# Substitutions in a minibinder against a DNA specificity domain protein

The target is the type I restriction modification DNA specificity domain-containing protein of Bellilinea caldifistulae.

Target sequence: MQQDINRLMESALAEVFPSQEQPMPEGWQWKRLGDECKTTSGGTPRRSTSDYFGGSIPWVKSGELNDGIITSSEETITEQGLENSNAKIFPEGTLLMAMYGATVGKLGILGIKAATNQAICAIFTPEHILNKFLFWYLRFARNLIIVQSFGGAQPNISQVVIKNLFVPLPYLHDHDRSLAEQRRIVAYLESIQQEVQEAQKLIEADLHAIEQLEQSILAAAFRGEL

Starting minibinder: DDDDDDDDDLAVIRALAMLKQLLKDFLNDEDGDNPKNPPNTEEGIEDFVENFLEEMQSSGKLTDEQVARVLAAFASSYDPDFYKFFKDLFEER

Structure prediction before any mutation:
């Protein structure tokens, strides 16, 4: 059941995005990500200087990327921490990708202004590329990127690797048409994601109820009530 | 000849290669935003390496022993004074 639900999202992604092994759909072209977008990494203030942490600036770590919207952070940094490190404040809407650490290739979109640690690459889309469209493509391409990285001598997704990714873009000669198609695809994928999330909630509720019953039985057995 | 030792060595070799590539990209980022601080200083490199190793350790990708081995291999590849600094930093942990 859970495997069938996860395959629904994978199937939807494969339906809407071309693969590099096939001819491009009419009006679509591959573009190098580094040619269309700017990228940068975050930074980590020196932890031995306690004045650099705390304060009011949210600071997102790679382990907090959730393939969704980031609305808070576990830690904050101070203005001094920001000024004395490679940390940078990124605006709401910034697309983030983990380069290494807990989950390579994991994504997030900032729902707040925040800084990030050095293991996160920020990707800045121009006005003719919808950030959510690029998010969904990178979500689709994640496993291919990881496999290609593990097949080489350097199993990571560095900023250079990210810049050299090719992204499929529709109708670039007409930016309004291009954005309209990108929005259509995003809306479709978001509708599928909502269905997947609802189904997963139902399954998790059933599993949680079974686990609670098992713990009640085990506890009763230890007390000799069975 | 022990397969477990080979697996440990592979993890250290892969992490060292990853560190070197990431540091190279960090130091040579012509397209990135680098207005603030001295990433190309000894202090900036020290911070980068420390933060990389903390991320790998806290994520479970490297054990404490493997972190020490990566640091030792990295430091011996560059400068004896650089190695001494990182040895002192990590062996007290």
């Amino acid at each position: 059941m859970q495997q069938d639900i996860n395959r629904l999202m994978e199937s939807a992604l494969a339906e809407v995005f071309p693969s590099q092994e096939q001819p491009m759909p009419e009006g679509w072209q591959w573009k190098r990500l580094g040619d269309e977008c700017k990228t940068t990494s975050g930074g980590t203030p020196r932890r031995s200087t306690s004045d650099y942490f705390g304060g009011s600036i949210p600071w997102v770590k790679s382990g907090e990327l959730n393939d969704g919207i980031i609305t808070s952070s576990e830690e904050t940094i101070t203005e001094q921490g920001l000024e004395n490190s490679n940390a940078k404040i990124f605006p709401e809407g910034t697309l983030l990708m983990a380069m290494y650490g807990a989950t390579v290739g994991k994504l997030g979109i900032l729902g707040i202004k925040a800084a990030t640690n050095q293991a996160i690459c920020a990707i800045f889309t121009p006005e003719h590329i919808l950030n959510k469209f690029l998010f969904w493509y990178l979500r689709f391409a994640r496993n291919l990127i990881i496999v290609q990285s593990f097949g080489g001598a350097q199993p990571n997704i560095s900023q250079v690797v990210i810049k050299n990714l090719f992204v499929p873009l529709p109708y670039l000669h007409d930016h309004d048409r291009s954005l309209a198609e990108q929005r259509r695809i995003v809306a479709y994928l978001e509708s599928i994601q909502q269905e997947v999330q609802e189904a997963q909630k139902l399954i998790e509720a059933d599993l949680h109820a079974i686990e609670q019953l098992e713990q009640s039985i085990l506890a009763a057995a230890f007390r000799g009530e069975l | 000849d022990d397969d477990d030792d080979d697996d440990d060595d592979l993890a250290v070799i892969r992490a060292l290669a990853m560190l070197k590539q990431l540091l190279k990209d960090f130091l040579n980022d012509e397209d990135g935003d680098n207005p603030k601080n001295p990433p190309n200083t000894e202090e900036g490199i020290e911070d980068f390496v420390e933060n990389f190793l903390e991320e790998m350790q806290s994520s479970g990708k490297l054990t404490d022993e493997q972190v020490a081995r990566v640091l030792a291999a990295f430091a011996s590849s560059y400068d004896p004074d650089f190695y001494k600094f990182f040895k002192d930093l990590f062996e007290e942990r």

All structures, and all verdicts on whether a substitution strengthens, weakens or maintains binding, are computed rather than measured.

1. Glu43 to Leu and Phe52 to Trp, in helix 2 of the binder, are together predicted to be damaging. In the starting design, Glu43 forms a salt bridge with target Arg46 and Phe52 rests against target Tyr100. The candidate cannot be placed reliably on the target, so either the lost charge or the larger ring could be responsible. The starting design remains the template, the best design so far, on which the next candidate is built.

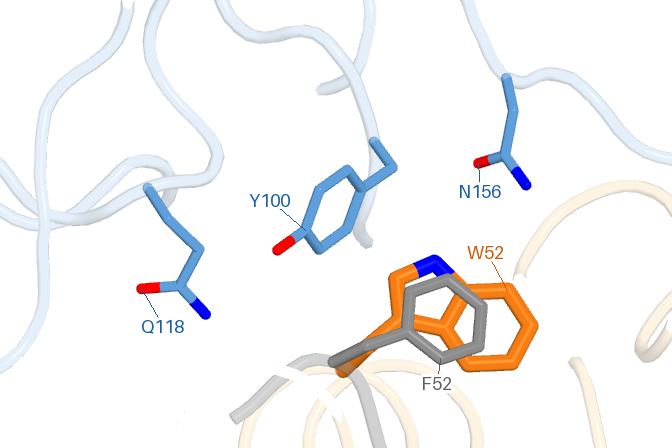
Phe52 to Trp near target Tyr100, Gln118 and Asn156, with the old side chain gray, the new one orange and target residues blue. Only one of the repeated predictions is pictured each time, with dashes for its possible hydrogen bonds; the text goes by what most predictions agree on, which may be fewer bonds.

2. Asn37 to Phe, in a binder loop, underperforms the template in silico. Asn37 lies against target Ser85. An aromatic ring may be too bulky there, although the model yields no dependable complex in which to check this. The substitution is dropped.

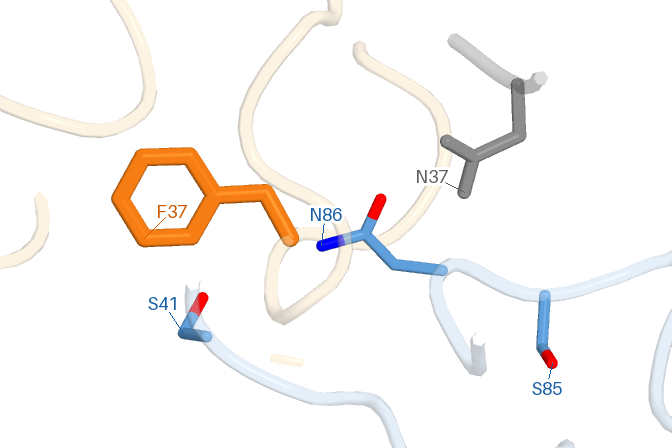
Asn37 to Phe, superimposed on the earlier pose, beside target Ser41, Ser85 and Asn86.

3. With Asn51 to Gly, in helix 2, predicted affinity increases greatly. Asn51 sits against target Thr44, whereas glycine only grazes Thr44 and Gln118. Binder Glu46 and Glu54 gain salt bridges to target Arg46 and Arg47, respectively, while binder Glu43 leaves Arg46 and Asn37 leaves target Ser85. Removing the side chain probably lets the helix settle more favorably against the arginine-bearing loop. This candidate becomes the template.

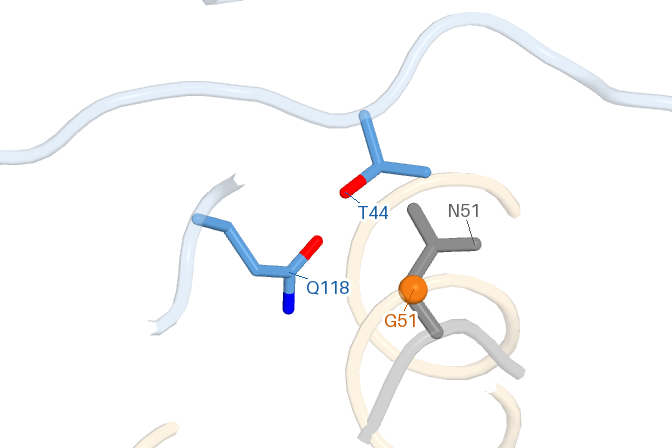
Asn51 to Gly beside target Thr44 and Gln118.

4. Asn37 to Val and Lys61 to Phe, both in binder loops, are predicted to be tolerated, without gain. Asn37 hardly reaches target Asn86, but Val37 hydrogen-bonds to it through the backbone and contacts target Ser85. Phe61 retains target Gly101 and trades Ala102 for Gln154. Binder Glu55 and Ser59 lose contact with Gly101, which may offset the additions. The template is unchanged.

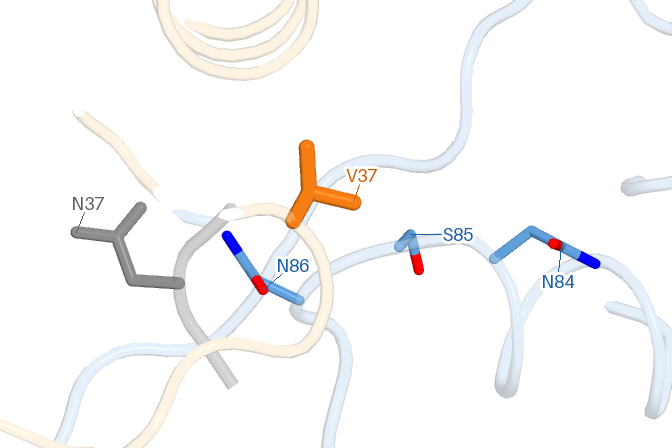
Asn37 to Val beside target Asn84, Ser85 and Asn86, with the old binder superimposed on the new pose.

5. Glu46 to Gln and Glu55 to Leu, in helix 2, are predicted to be severely damaging. In the template, Glu46 pairs with target Arg46, and Glu55 hydrogen-bonds to target Ser62 and Asn117 while lying against Tyr100, Gly101 and Ala119. Glutamine lacks the charge, and a leucine side chain cannot form hydrogen bonds. Either loss may matter, but no credible bound arrangement emerges, and both substitutions are discarded.

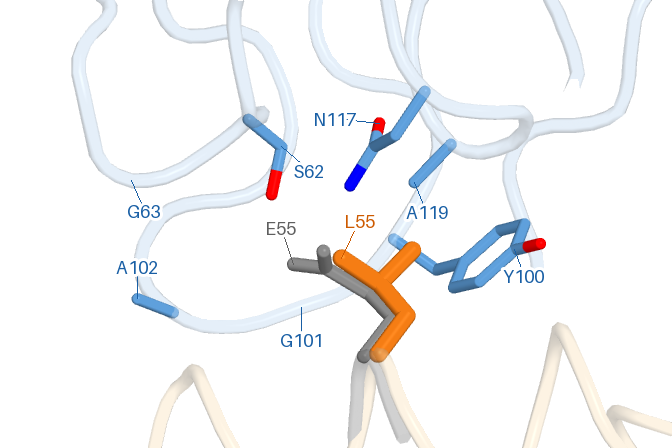
Glu55 to Leu, superimposed on the earlier pose, near target Ser62, Tyr100 and Asn117.

6. Leu22 to Gln, in helix 1, leaves predicted affinity about the same. Leucine contacts target Tyr100 and Ser158. Glutamine keeps Tyr100 and adds a hydrogen bond to target Asn156, but gives up Ser158, and binder Met18 loses Tyr100. The polar gain seems to balance the lost packing, and the template keeps leucine.

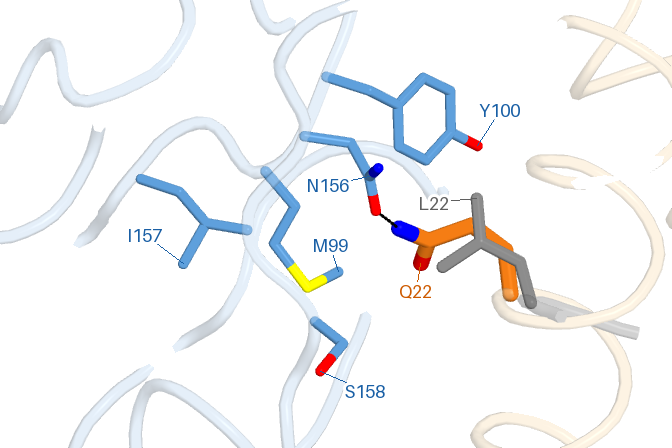
Leu22 to Gln near target Tyr100, Asn156 and Ser158.

7. With Asp33 to Tyr and Asn34 to Leu, in the loop between helices 1 and 2, predicted affinity decreases sharply. Asp33 makes a salt bridge to target Lys163 and a backbone hydrogen bond to Thr40, while Asn34 hydrogen-bonds to target Thr40, Ser41 and Gln159. More hydrophobic side chains presumably suit this polar patch poorly, though the candidate's placement is too uncertain to show it. Neither is kept.

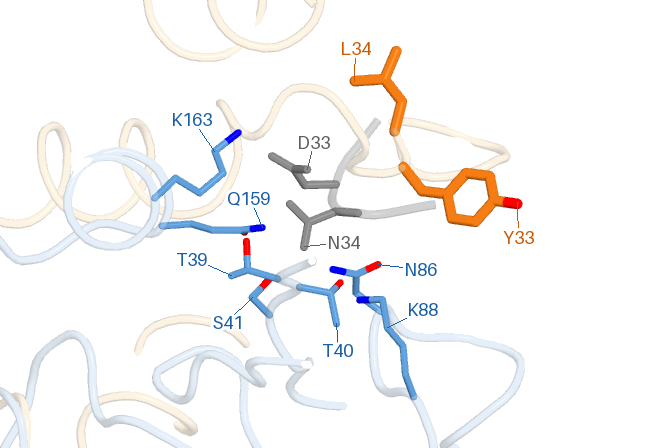
Asp33 to Tyr and Asn34 to Leu, superimposed on the earlier pose, near target Thr40, Ser41, Gln159 and Lys163.

8. The candidate with Glu54 to Gly and Ser59 to Arg, in helix 2, underperforms in silico by a wide margin. Glycine forfeits the salt bridge to target Arg47 and may also loosen the helix. Ser59 fits against target Gly101 and Ala102, whereas the long arginine reaches target Gly63 instead. Binder Asp31 also loses its salt bridge to target Lys163. The two substitutions cannot be assessed separately, and the template stands.

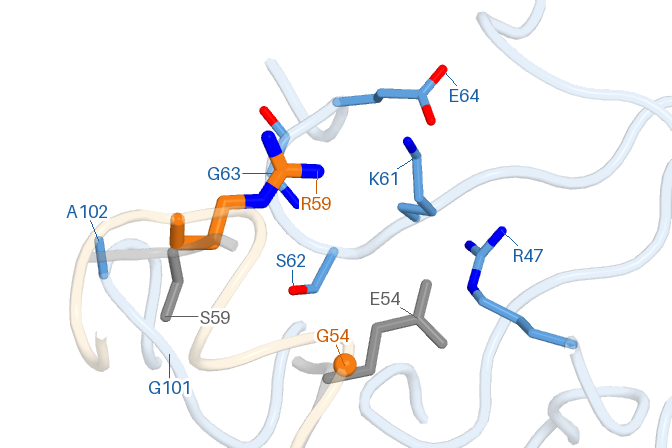
Ser59 to Arg and Glu54 to Gly with target Arg47, Gly63, Gly101 and Ala102.

9. Asn37 to Val in the loop and Asp47 to Asn in helix 2 are predicted to be advantageous. Val37 again contacts target Ser85 and bonds through its backbone to Asn86. Binder position 47 exchanges a salt bridge with target Arg46 for a hydrogen bond to the backbone of target Thr44. Binder Arg14 and Met18 also gain target Gln154, and Lys36 gains target Glu83, though Met18 leaves Tyr100. Candidate 4 contains Val37 without benefit, which hints at a role for Asn47, but Phe61 clouds that comparison. Both substitutions enter the template.

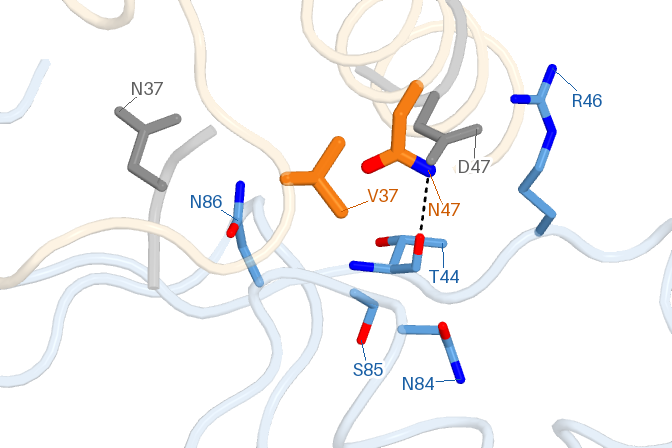
Asn37 to Val and Asp47 to Asn near target Thr44, Arg46, Ser85 and Asn86, with the old binder superimposed on the new pose.

10. Glu50 to Arg and Ser59 to Ala, in helix 2, perform on a par with the template in silico. Arg50 replaces a salt bridge to target Arg46 with a close approach of like charges, perhaps compensated by packing against that arginine and by hydrogen bonds to the backbone of target Thr44 and Pro45. Binder Asn47 loses its own bond to Thr44. Alanine, small like serine, preserves contact with target Gly101 and Ala102. Neither substitution is adopted.

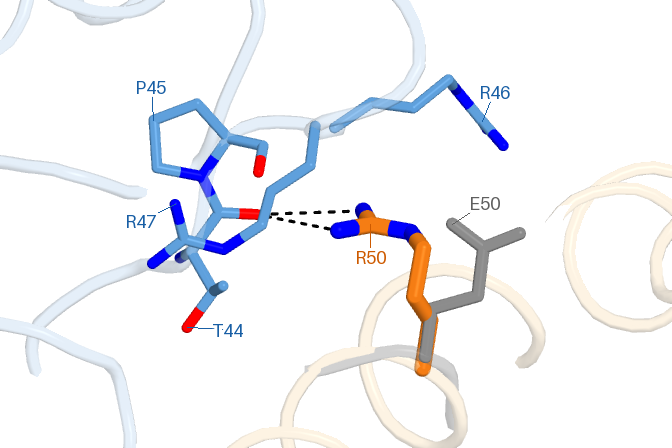
Glu50 to Arg beside target Thr44, Pro45, Arg46 and Arg47.

11. Lys36 to Glu, in the binder loop, is predicted to be highly damaging. Lysine donates hydrogen bonds to the backbone of target Leu82, Ser85 and Ala87, around the end of a helix. Glutamate cannot do so, and retains only a contact with target Glu83, itself acidic. The hydrogen bonds from binder Val37 and Asn47 disappear too. This site appears to favor a positively charged donor, and Lys36 stays.

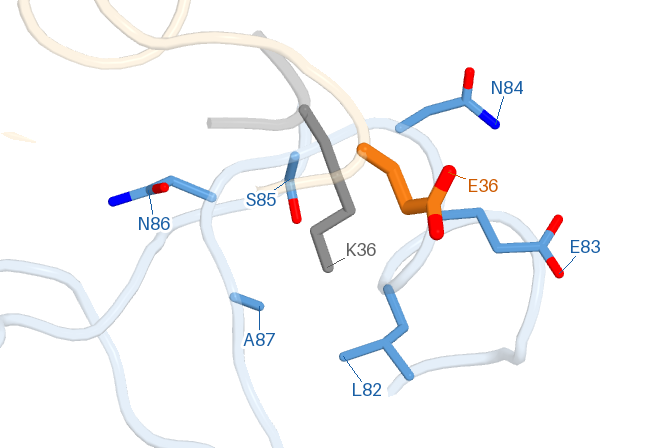
Lys36 to Glu beside the target segment from Leu82 to Ala87.

12. With Asn47 to Ile and Glu54 to Arg, in helix 2, predicted affinity decreases. Isoleucine leans on target Arg46 but cannot reproduce the hydrogen bond to Thr44. Arg54 still touches target Arg47, without the salt bridge, and binder Glu50 loses its pairing with Arg46. The combined loss of polar interactions is a plausible cause, and the template is retained.

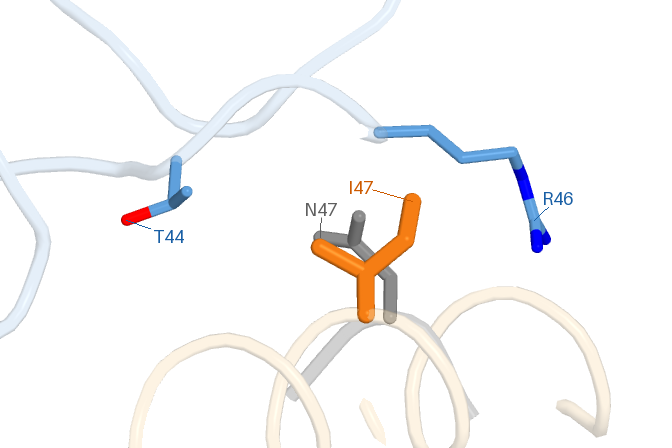
Asn47 to Ile beside target Thr44 and Arg46.

13. Gly32 to Asn, in the binder loop, is predicted to be tolerated. Glycine has no consistent partner on the target, while asparagine hydrogen-bonds to target Gln159. Binder Lys36 meanwhile loses contact with target Glu83. The new bond brings no clear net benefit, and the template is unchanged.

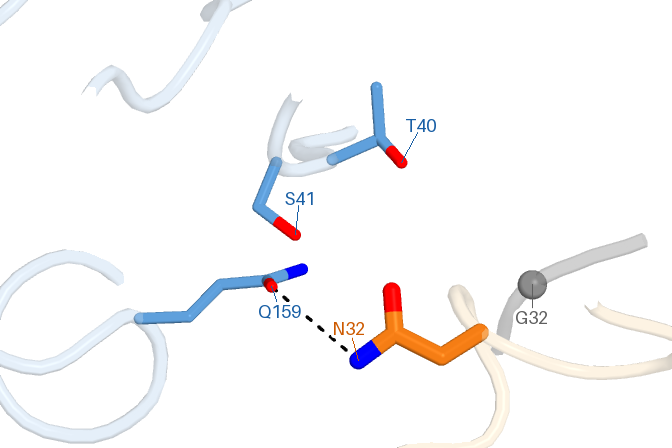
Gly32 to Asn near target Thr40, Ser41 and Gln159.

14. Asp25 to Val in helix 1 and Lys61 to Leu in a binder loop leave predicted affinity essentially level. Valine keeps contact with target Val160 but loses the aspartate's hydrogen bond to Ser158. Leucine touches target Gly101, as lysine does. Binder Asp31 swaps its salt bridge with target Lys163 for a hydrogen bond to Thr40, and Ser59 bonds to the backbone of target Ala102. These exchanges apparently cancel, and neither substitution is carried forward.

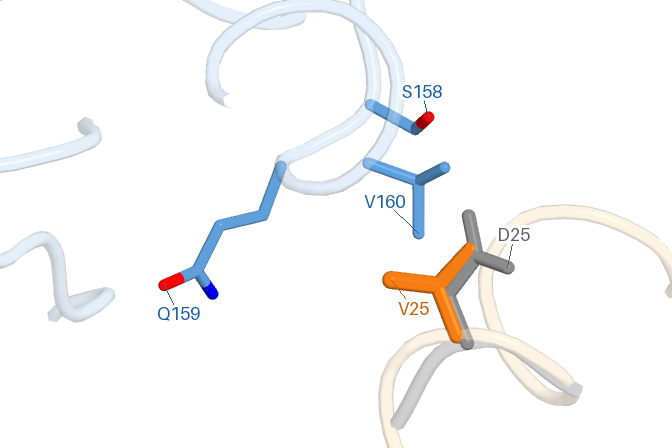
Asp25 to Val beside target Ser158, Gln159 and Val160.

15. The candidate with Leu22 to His in helix 1 and Gly32 to Asn in the loop outperforms the template in silico. Histidine keeps leucine's contacts with target Tyr100 and Ser158, adds Met99 and Asn156, and hydrogen-bonds to Asn156. Binder Asp25 shifts its hydrogen bonding from Ser158 to the backbone of target Gln159 and Val160. Asn32 only brushes the target and is neutral alone in candidate 13, so His22 probably drives the gain. Its ring appears to combine leucine's packing with the hydrogen bond seen for glutamine. Both substitutions join the template.

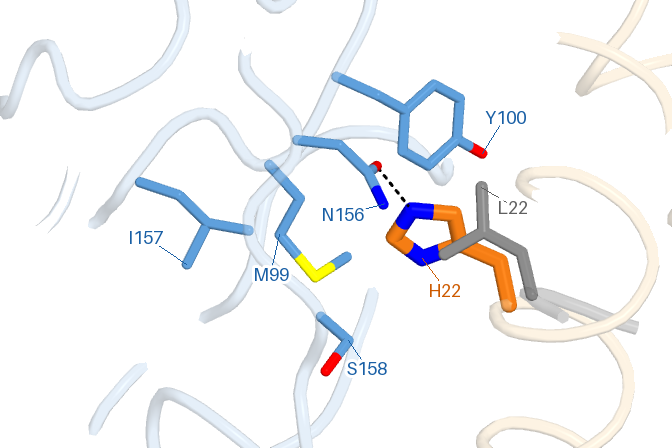
Leu22 to His among target Met99, Tyr100, Asn156 and Ser158.

16. Lys61 to Asn, in the binder loop after helix 2, is predicted to be neutral. Lysine rests against target Gly101, whereas asparagine hydrogen-bonds to its backbone. The two interactions seem comparable in value, and the template keeps lysine.

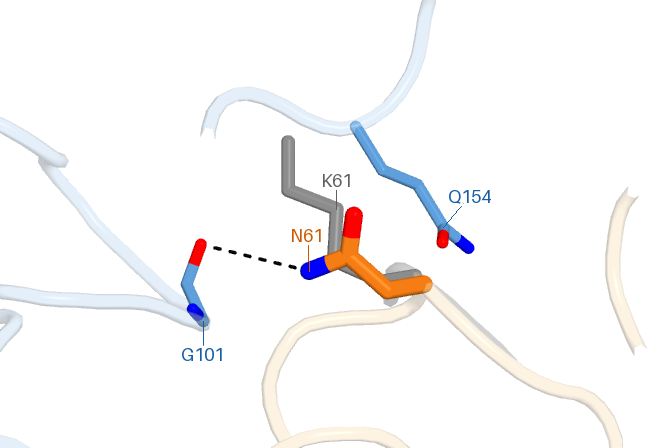
Binder Lys61 to Asn near target Gly101 and Gln154.

The best design overall is candidate 15, whose predicted binding is far better than that of the starting design and whose interface is modelled with confidence. It carries Leu22 to His, Gly32 to Asn, Asn37 to Val, Asp47 to Asn and Asn51 to Gly.

Final minibinder: DDDDDDDDDLAVIRALAMLKQHLKDFLNDEDNDNPKVPPNTEEGIENFVEGFLEEMQSSGKLTDEQVARVLAAFASSYDPDFYKFFKDLFEER

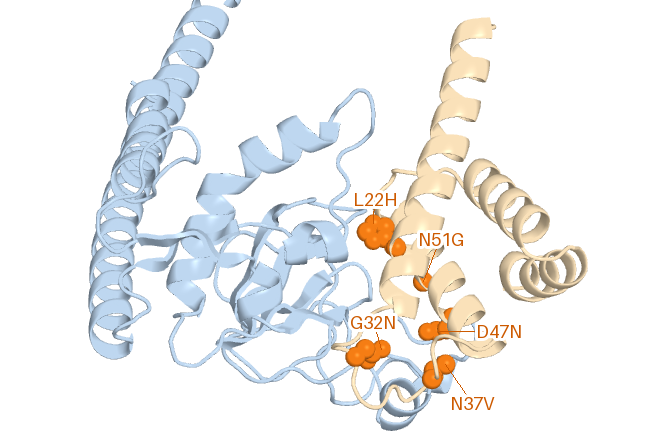
The final complex, with the target pale blue, the binder pale orange and side chains that differ from the start as orange spheres.

For this target, the predictions most clearly favor glycine at binder position 51, facing target Thr44, and lysine at 36, donating to the target backbone around Leu82. They also favor histidine at 22, which can both pack against target Tyr100 and hydrogen-bond to Asn156, and the combination of Val37 with Asn47. Evidence from paired substitutions supports glutamates at 46 and 54 opposite target Arg46 and Arg47, glutamate at 55 for target Ser62 and Asn117, a small residue at 59, and polar residues at 33 and 34. Binder positions 25, 32, 50 and 61 appear more permissive.

The predictions disfavor an acidic residue at binder position 36 and a bulky aromatic at 37. With less certainty about the individual substitutions, they also disfavor enlarging Phe52 or Ser59, removing the negative charge at 46 or 54, and placing hydrophobic side chains at 33, 34, 47 or 55.